# Variants of a minibinder against a Campylobacterales nucleotidyltransferase domain protein

The starting design is a 68-residue minibinder against a polymerase beta nucleotidyltransferase domain-containing protein from Campylobacterales. All structures and binding outcomes here are computed, not measured.

Target sequence: MPILSQRQILEYLSEIKPQLKKDGINGIGLFGSYADGYADENSDIDIVVLADKEKFLYRLHAFKALDYLDQLKNKISKHFNKPVDICDFYSKQEIEKSKIVKGAIYV

Starting binder sequence: SMVRLRVRWNGRTYEFYAPASSLPGVPNAEKGEVYYDYDNPDPRFSERALKAIGQAFYDWLRREGLKR

Here is the predicted structure of the unmutated complex.
């Protein structure tokens, strides 16, 4: 079975990004094993999003934002037939403080 | 003081704690225990109350669920 590649994931993220920007997601990236080059057939896909607080949280109350992120997770997961985790942040400062998403590749 | 929240969202019920100061206008917050069923909306909860409960739930999920 061919192993899902980093490039395949990044191409898909680039394809969906314009709609995500309309919905208040200003950045989307890949981190974890697929970004670092050690993914295998059992690896989850780790996604980081940078959301616009005013568009995403204040226009949607937090329950609707949670529903949106869950639907995004499921959409990506169904596309690649792989488990997906999403980490969300609201500023570049938050991302810089996080050790978990260090080295993420943004599209 | 801390309030025990029970939130039903997408068929599951979650339990966590949040400061009472973060729950303005939320019914029963003064009693120390709040239940909200997002799957079966209750008109007694104002938009302000829903935003407060949702933010508390979202913040708790971020602490617990971001590293999967």
């Amino acid at each position: 079975m061919p192993i899902l590649s980093q490039r395949q994931i990044l191409e898909y993220l680039s394809e969906i990004k314009p709609q995500l920007k309309k919905d208040g997601i200003n950045g989307i990236g890949l981190f974890g094993s697929y970004a670092d080059g050690y993914a295998d057939e059992n690896s989850d896909i780790d996604i980081v999003v940078l959301a616009d607080k005013e568009k995403f949280l204040y226009r949607l109350h937090a329950f609707k934002a949670l529903d949106y992120l869950d639907q995004l997770k499921n959409k990506i997961s169904k596309h690649f037939n792989k488990p997906v985790d999403i980490c969300d942040f609201y500023s570049k400062q938050e991302i810089e403080k996080s050790k978990i998403v260090k080295g993420a590749i943004y599209v | 003081s801390m309030v025990r929240l029970r939130v039903r969202w997408n068929g599951r019920t979650y339990e966590f704690y949040a400061p009472a100061s973060s729950l303005p206008g939320v019914p029963n917050a003064e009693k120390g225990e709040v239940y909200y069923d997002y799957d079966n909306p209750d008109p007694r909860f104002s938009e302000r109350a829903l935003k407060a409960i949702g933010q508390a739930f979202y913040d708790w999920l971020r602490r617990e669920g971001l590293k999967r």

The binder sits against a helical stretch of the target. Its V7, Y36, Y38, I53 and F57 surround target F63, while its W9, F57, Y58 and L61 cover target L66. Binder W9 and Y38 also hydrogen-bond to target D67. Further along, binder Y58 hydrogen-bonds to target D88 and Y90, and binder R62 forms salt bridges with target D88 and E94.

## Trial 1: K67L

Binder K67, in the C-terminal loop, rests against target I100. K67L is predicted to make the binder looser than the starting design, which stays in place. The variant has no reliable pose, so contacts cannot explain why leucine does worse in this sequence.

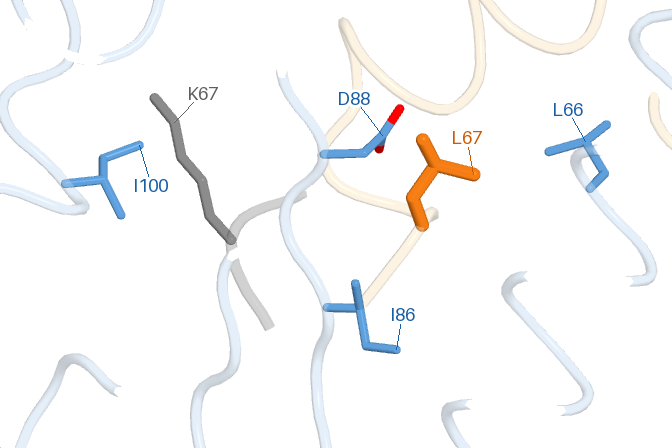
K67L overlaid on the earlier design's pose, with the old side chain gray, the new one orange, and target L66, I86, D88 and I100 blue. Dashes in these pictures mark polar contacts in a single prediction; the discussion ignores those that don't recur across predictions.

## Trial 2: F57Y

F57, on the binder helix, lies against target F63 and L66. The computed verdict on F57Y is destabilizing for binding. The variant cannot be placed with confidence, but the added hydroxyl may be costly to bury among nonpolar side chains that offer it no hydrogen bond.

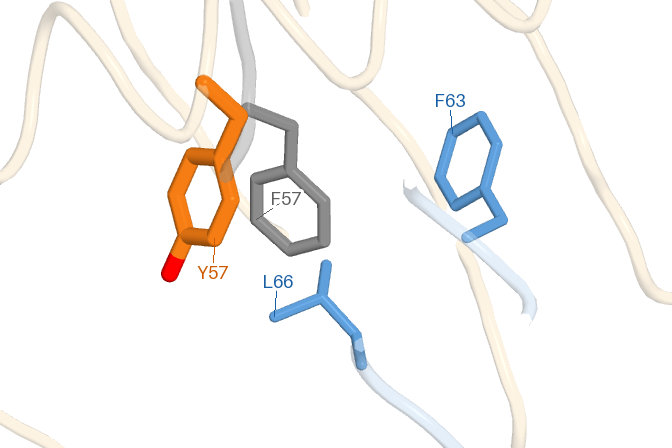
F57Y overlaid on the earlier design's pose, beside target F63 and L66.

## Trial 3: Y38Q

Y38, in a binder loop, touches target F63 and hydrogen-bonds to target D67. With Y38Q, the predicted affinity falls. The new contacts are uncertain. Glutamine can still donate a hydrogen bond, so the likelier loss is the aromatic ring against target F63.

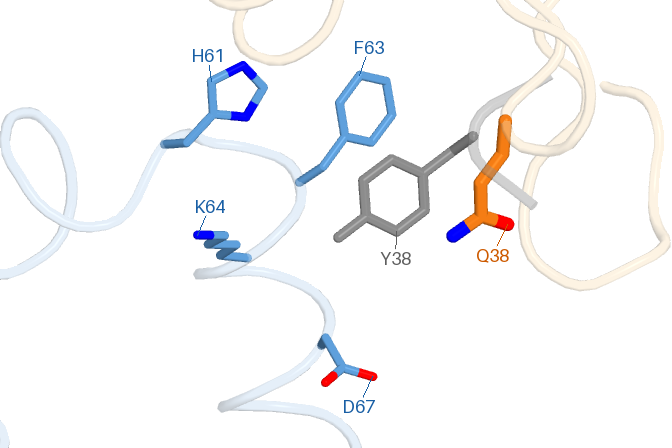
Y38Q with target H61, F63, K64 and D67.

## Trial 4: Y38D

This change puts a short acid in place of the same tyrosine, next to target F63 and D67. Y38D likely gives a looser binder than the start, according to the prediction. No dependable pose emerges. Aspartate lacks the ring, and its charge could also repel target D67.

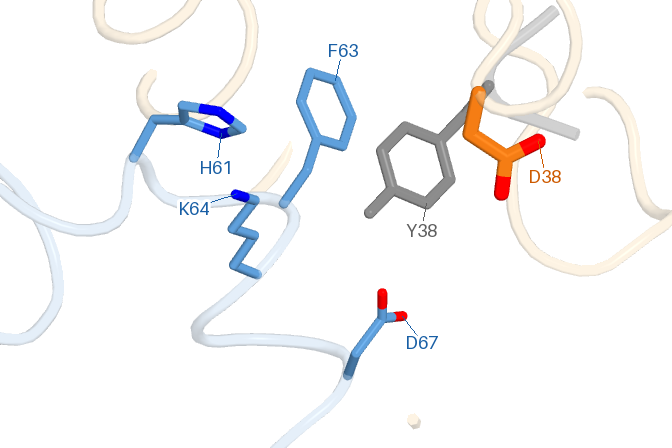
Y38D with target H61, F63, K64 and D67.

## Trial 5: L50V

L50, on the binder helix, only grazes target F63. L50V is computed to stabilize binding, and the variant becomes the best design so far. V50 now packs against that ring. Valine is smaller and branches closer to the backbone, so the gain probably comes from a better match in shape.

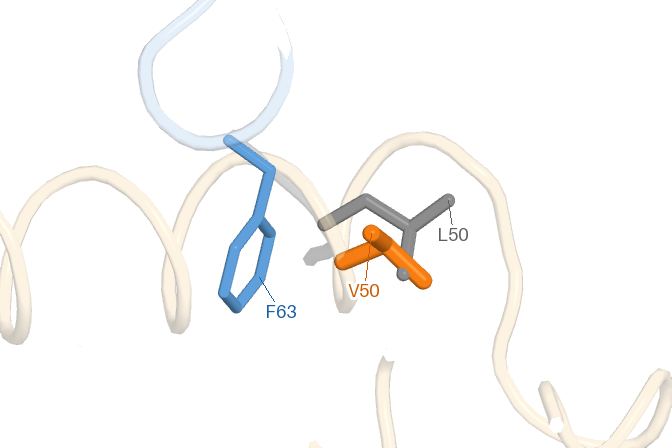
L50V beside target F63.

## Trial 6: K51D

Binder K51, the next helix residue, leans on H61 in a target loop. With K51D, the predicted affinity rises sharply, and the change is carried forward with L50V.

D51 keeps the contact with target H61 and adds a hydrogen bond to it, while binder Q55 comes to rest on target A62. A carboxylate can accept a hydrogen bond from histidine, which lysine's charged amine cannot. Negative charge may also suit the start of the target helix just beyond H61.

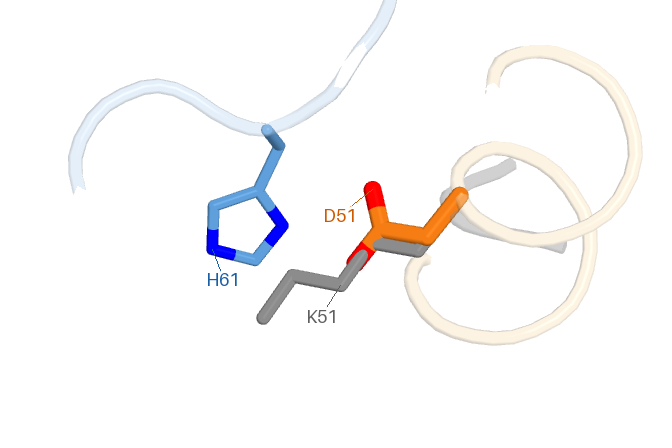
K51D beside target H61.

## Trial 7: Y58S

Y58 reaches from the binder helix to target L57, A62, L66, D88 and Y90, hydrogen-bonding to the last two. Y58S is predicted to make a much looser binder than the best design so far.

S58 holds no lasting contact. Binder W9 gains target F63 and binder D51 bonds to the backbone of target A62, but binder Q55 and K67 lose target A62 and D85, respectively. Serine is probably too short to fill the space or deliver its hydroxyl to the same partners.

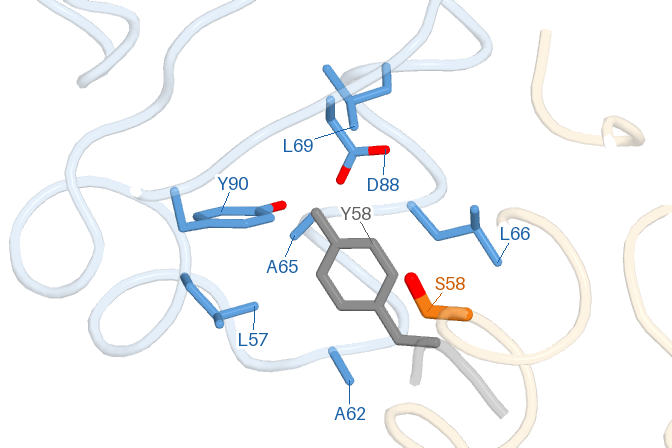
Y58S among target L57, A62, A65, L66, L69, D88 and Y90.

## Trial 8: Y38W

Binder Y38 now lies against both target F63 and D67, with its hydrogen bond to D67 intact. The computed verdict on Y38W is roughly neutral for binding, and tyrosine stays.

W38 touches target F63 and K64 and still bonds to D67, while binder R68 loses contact with target L66. Tryptophan likewise combines an aromatic face with a hydrogen-bond donor, which plausibly lets it do the same job.

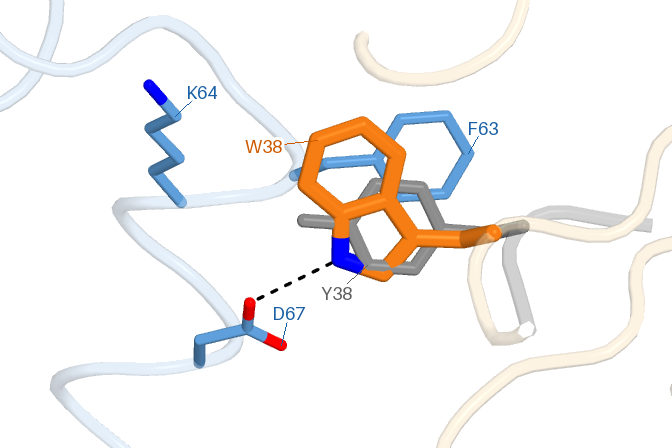
Y38W with target F63, K64 and D67.

## Trial 9: K67L

In the design carrying L50V+K51D, binder K67 contacts target D85 and forms a salt bridge with it. With K67L, the modelled affinity rises, and the best design so far becomes L50V+K51D+K67L.

Binder L67 settles on target L69 and D70, and its backbone hydrogen-bonds to that of target I86. Binder R62 gains a bond to the backbone of target D88. Binder R68 shifts to target D85, giving up target L66 and a salt bridge with D88. The same change does worse in trial 1, which suggests that leucine's value depends on how the rest of the binder positions this tail.

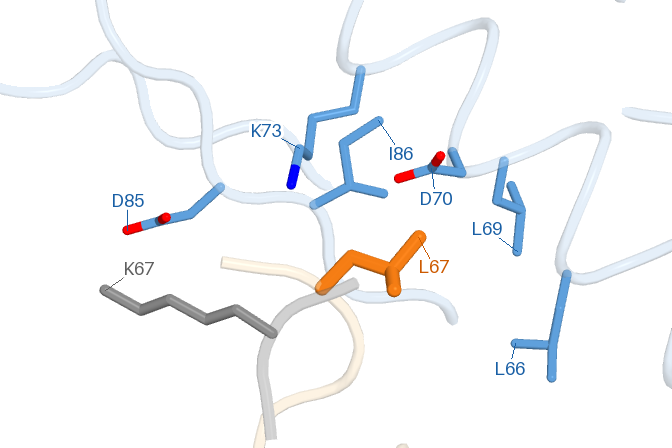
K67L among target L66, L69, D70, K73, D85 and I86.

## Trial 10: L67A

This change trims the binder leucine that touches target L69 and D70 and pairs with the backbone of target I86. L67A is computed to be destabilizing for binding, so leucine stays.

A67 only brushes target D85, although binder R68 picks up a hydrogen bond to the backbone of target I86. A methyl group seems too small to hold the tail against the target helix.

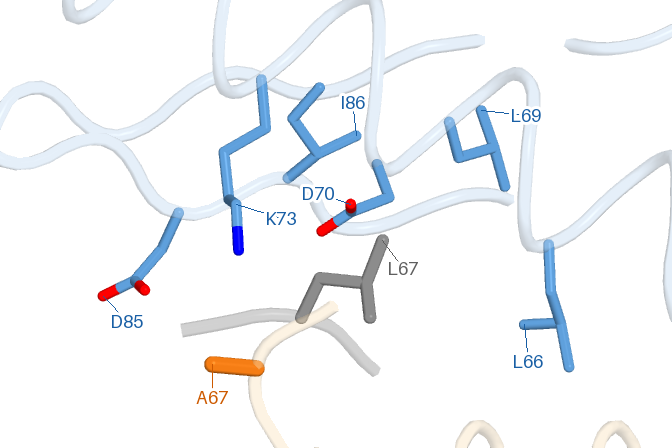
L67A among target L66, L69, D70, K73, D85 and I86.

## Trial 11: D51V

Binder D51 touches target H61 and hydrogen-bonds to it. D51V is expected to leave the binder far looser than the best design so far.

V51 still touches the histidine but cannot bond to it. Binder Q55 loses target A62, and binder Y58 loses its packing against target L69 and D88. Lysine and valine both reach H61 and both fare much worse than aspartate, so the polar interaction appears to be what counts.

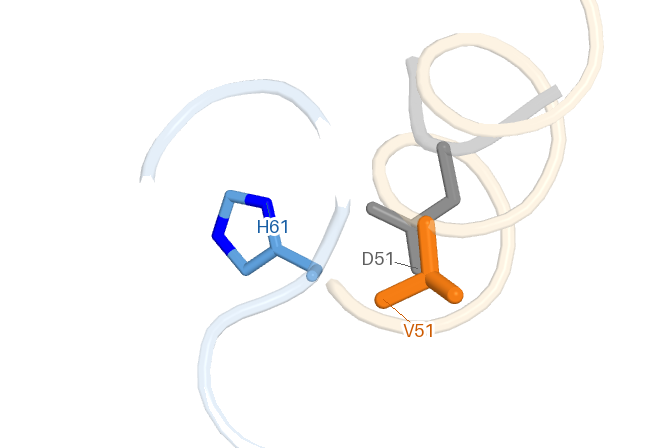
D51V beside target H61.

## Trial 12: Y36W

Y36, on the binder's third strand, is one of the residues around target F63. With Y36W, the predicted affinity falls. W36 touches the same residue, so the contacts do not explain the drop. The larger ring may fit this crowded cluster less well.

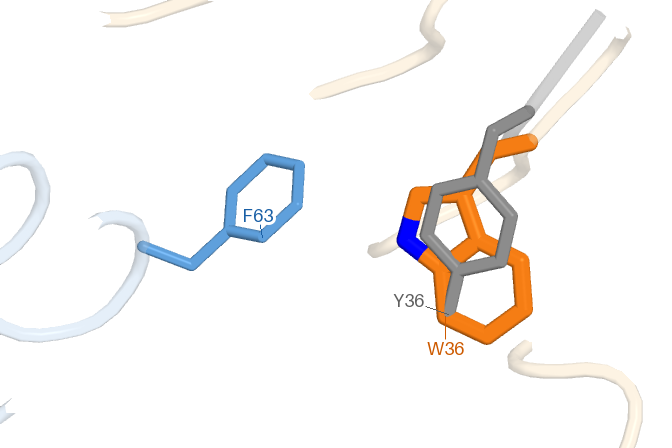
Y36W beside target F63.

## Trial 13: N10R

N10, in a binder loop, hydrogen-bonds to target D70. N10R is predicted to make the binder looser than the best design so far.

R10 forms salt bridges with target D67 and D70, so the contacts alone do not account for the result. Stripping water from these charges and restraining a long, flexible side chain may cost more than the bridges return.

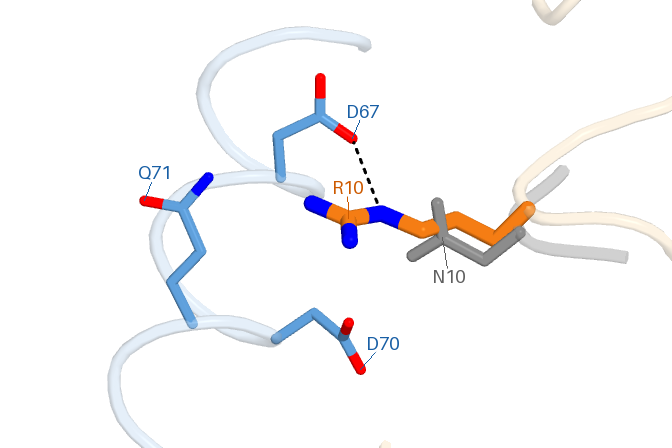
N10R with target D67, D70 and Q71.

## Trial 14: V3Y

V3, on the binder's first strand, has no persistent contact with the target. The computed verdict on V3Y is strongly destabilizing for binding. There is no trustworthy pose to interpret. One possibility is that the bulky ring disturbs the binder's own fold and, through it, the binding surface.

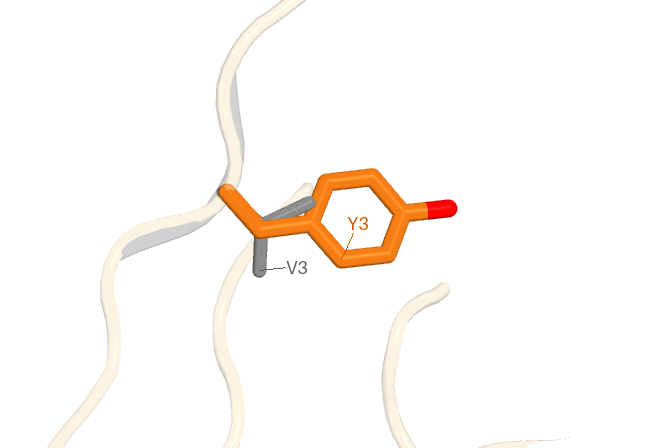
V3Y overlaid on the earlier design's pose, with no target residue near enough to draw.

## Trial 15: F57I

The ring of binder F57 spans target F63 and L66. With F57I, the predicted affinity falls steeply. The variant's placement is uncertain. Isoleucine is nonpolar too, but it is shorter and branched, and probably cannot cover both partners. Together with F57Y, this suggests a preference for a plain aromatic ring.

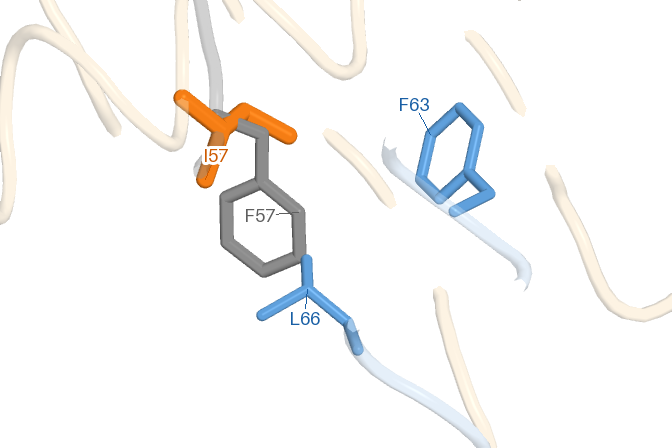
F57I overlaid on the earlier design's pose, beside target F63 and L66.

## Trial 16: Y58S

Binder Y58 now touches target L69 as well as L57, A62, L66, D88 and Y90, and still bonds to the last two. In this background, Y58S is predicted to give a far looser binder.

S58 reaches only target L66. Binder W9 again gains target F63, and binder D51 trades its bond to target H61 for one to the A62 backbone. Binder R62 loses its bond to the target D88 backbone and its salt bridge with E94. The tyrosine appears to support its neighbours' contacts as well as making its own.

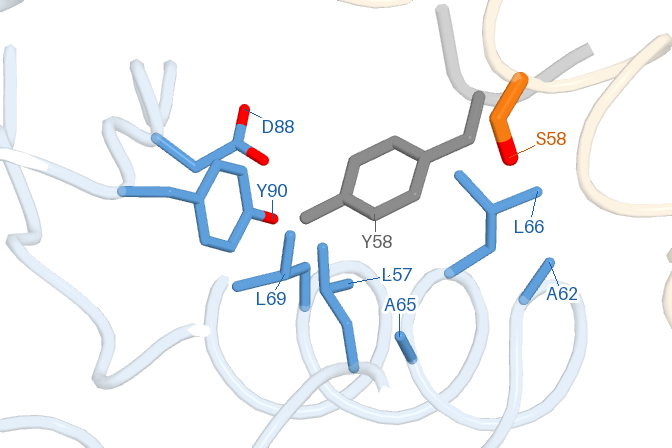
Y58S among target L57, A62, A65, L66, L69, D88 and Y90.

## Trial 17: Y38V

Binder Y38 still rests on target F63 and D67 and hydrogen-bonds to the latter. Y38V is computed to destabilize binding greatly.

V38 keeps only the contact with target F63. Binder Y36 loses target F63, binder Y58 loses target L69, and binder L67 loses its backbone bond to target I86. A small nonpolar group seems insufficient here: of the replacements tried, only tryptophan, with both a ring and a donor, matches tyrosine.

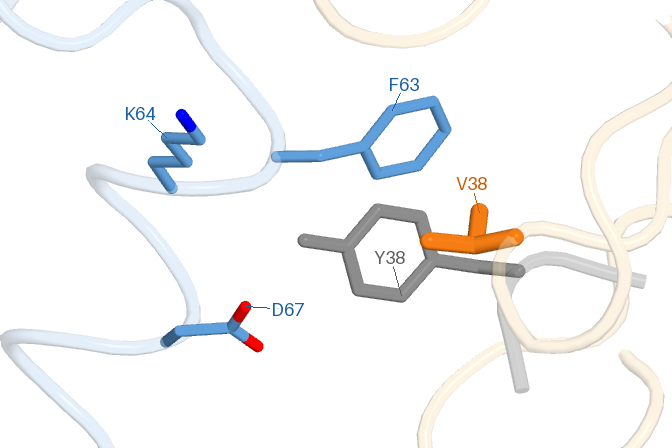
Y38V with target F63, K64 and D67.

## Trial 18: R68E

R68, the binder's C-terminal residue, lies against target D85 and hydrogen-bonds through its backbone to target K73. With R68E, the modelled affinity drops sharply. The variant has no convincing pose. Reversing the charge near target D85 and D88 plausibly pushes the tail away.

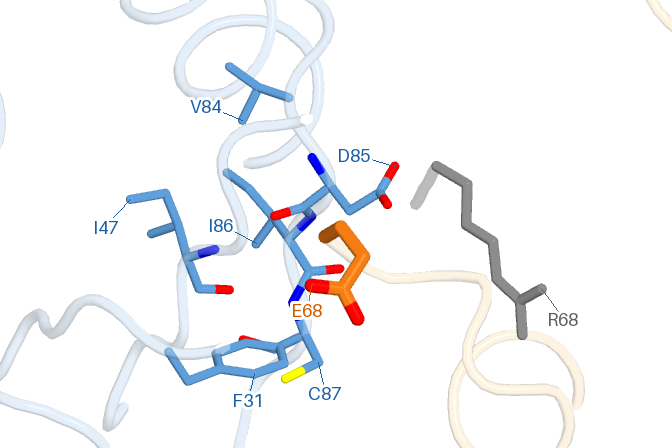
R68E overlaid on the earlier design's pose, with target F31, I47, V84, D85, I86 and C87.

## The best design

The best design overall is L50V+K51D+K67L. It is predicted to bind far better than the start, and its interface is modelled with confidence. Of the three changes, K51D gives the largest step.

Final binder sequence: SMVRLRVRWNGRTYEFYAPASSLPGVPNAEKGEVYYDYDNPDPRFSERAVDAIGQAFYDWLRREGLLR

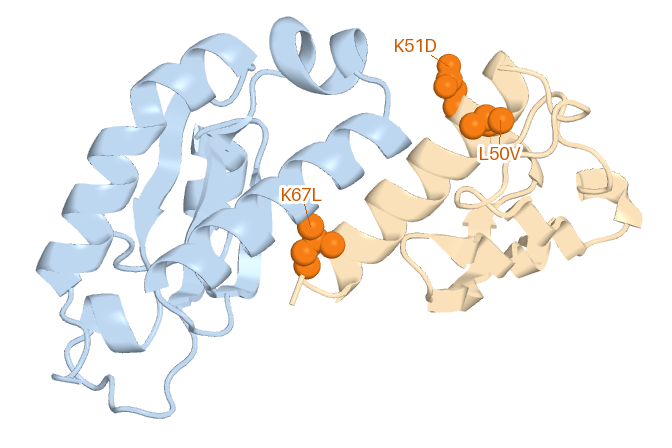
The whole final complex, with the target pale blue, the binder pale orange, and the changed side chains V50, D51 and L67 as orange spheres.

## What this target wants from a binder

The predictions favor a closely fitted nonpolar surface around target F63 and L66, supplied by binder V7, W9, Y36, Y38, V50, I53, F57, Y58 and L61. Shape matters within it: valine is preferred to leucine at binder position 50, tyrosine to tryptophan at 36, and phenylalanine to tyrosine or isoleucine at 57. Two binder positions call for a ring that also hydrogen-bonds: tyrosine or tryptophan at 38 for target D67, and tyrosine at 58 for target D88 and Y90.

Around that core, the predictions favor aspartate at binder position 51 for target H61, and asparagine over arginine at 10 for target D70. Once V50 and D51 are present, they favor leucine at 67, where the tail meets target L69 and the backbone of I86. Binder R62 and R68 face the target acids D88, E94 and D85.

They argue against shrinking binder residues 38, 58 or 67, placing an acid at 38 or 68, and giving up the hydrogen-bond acceptor at 51. They also disfavor a bulky tyrosine at binder position 3, even though the valine there makes no lasting contact with the target.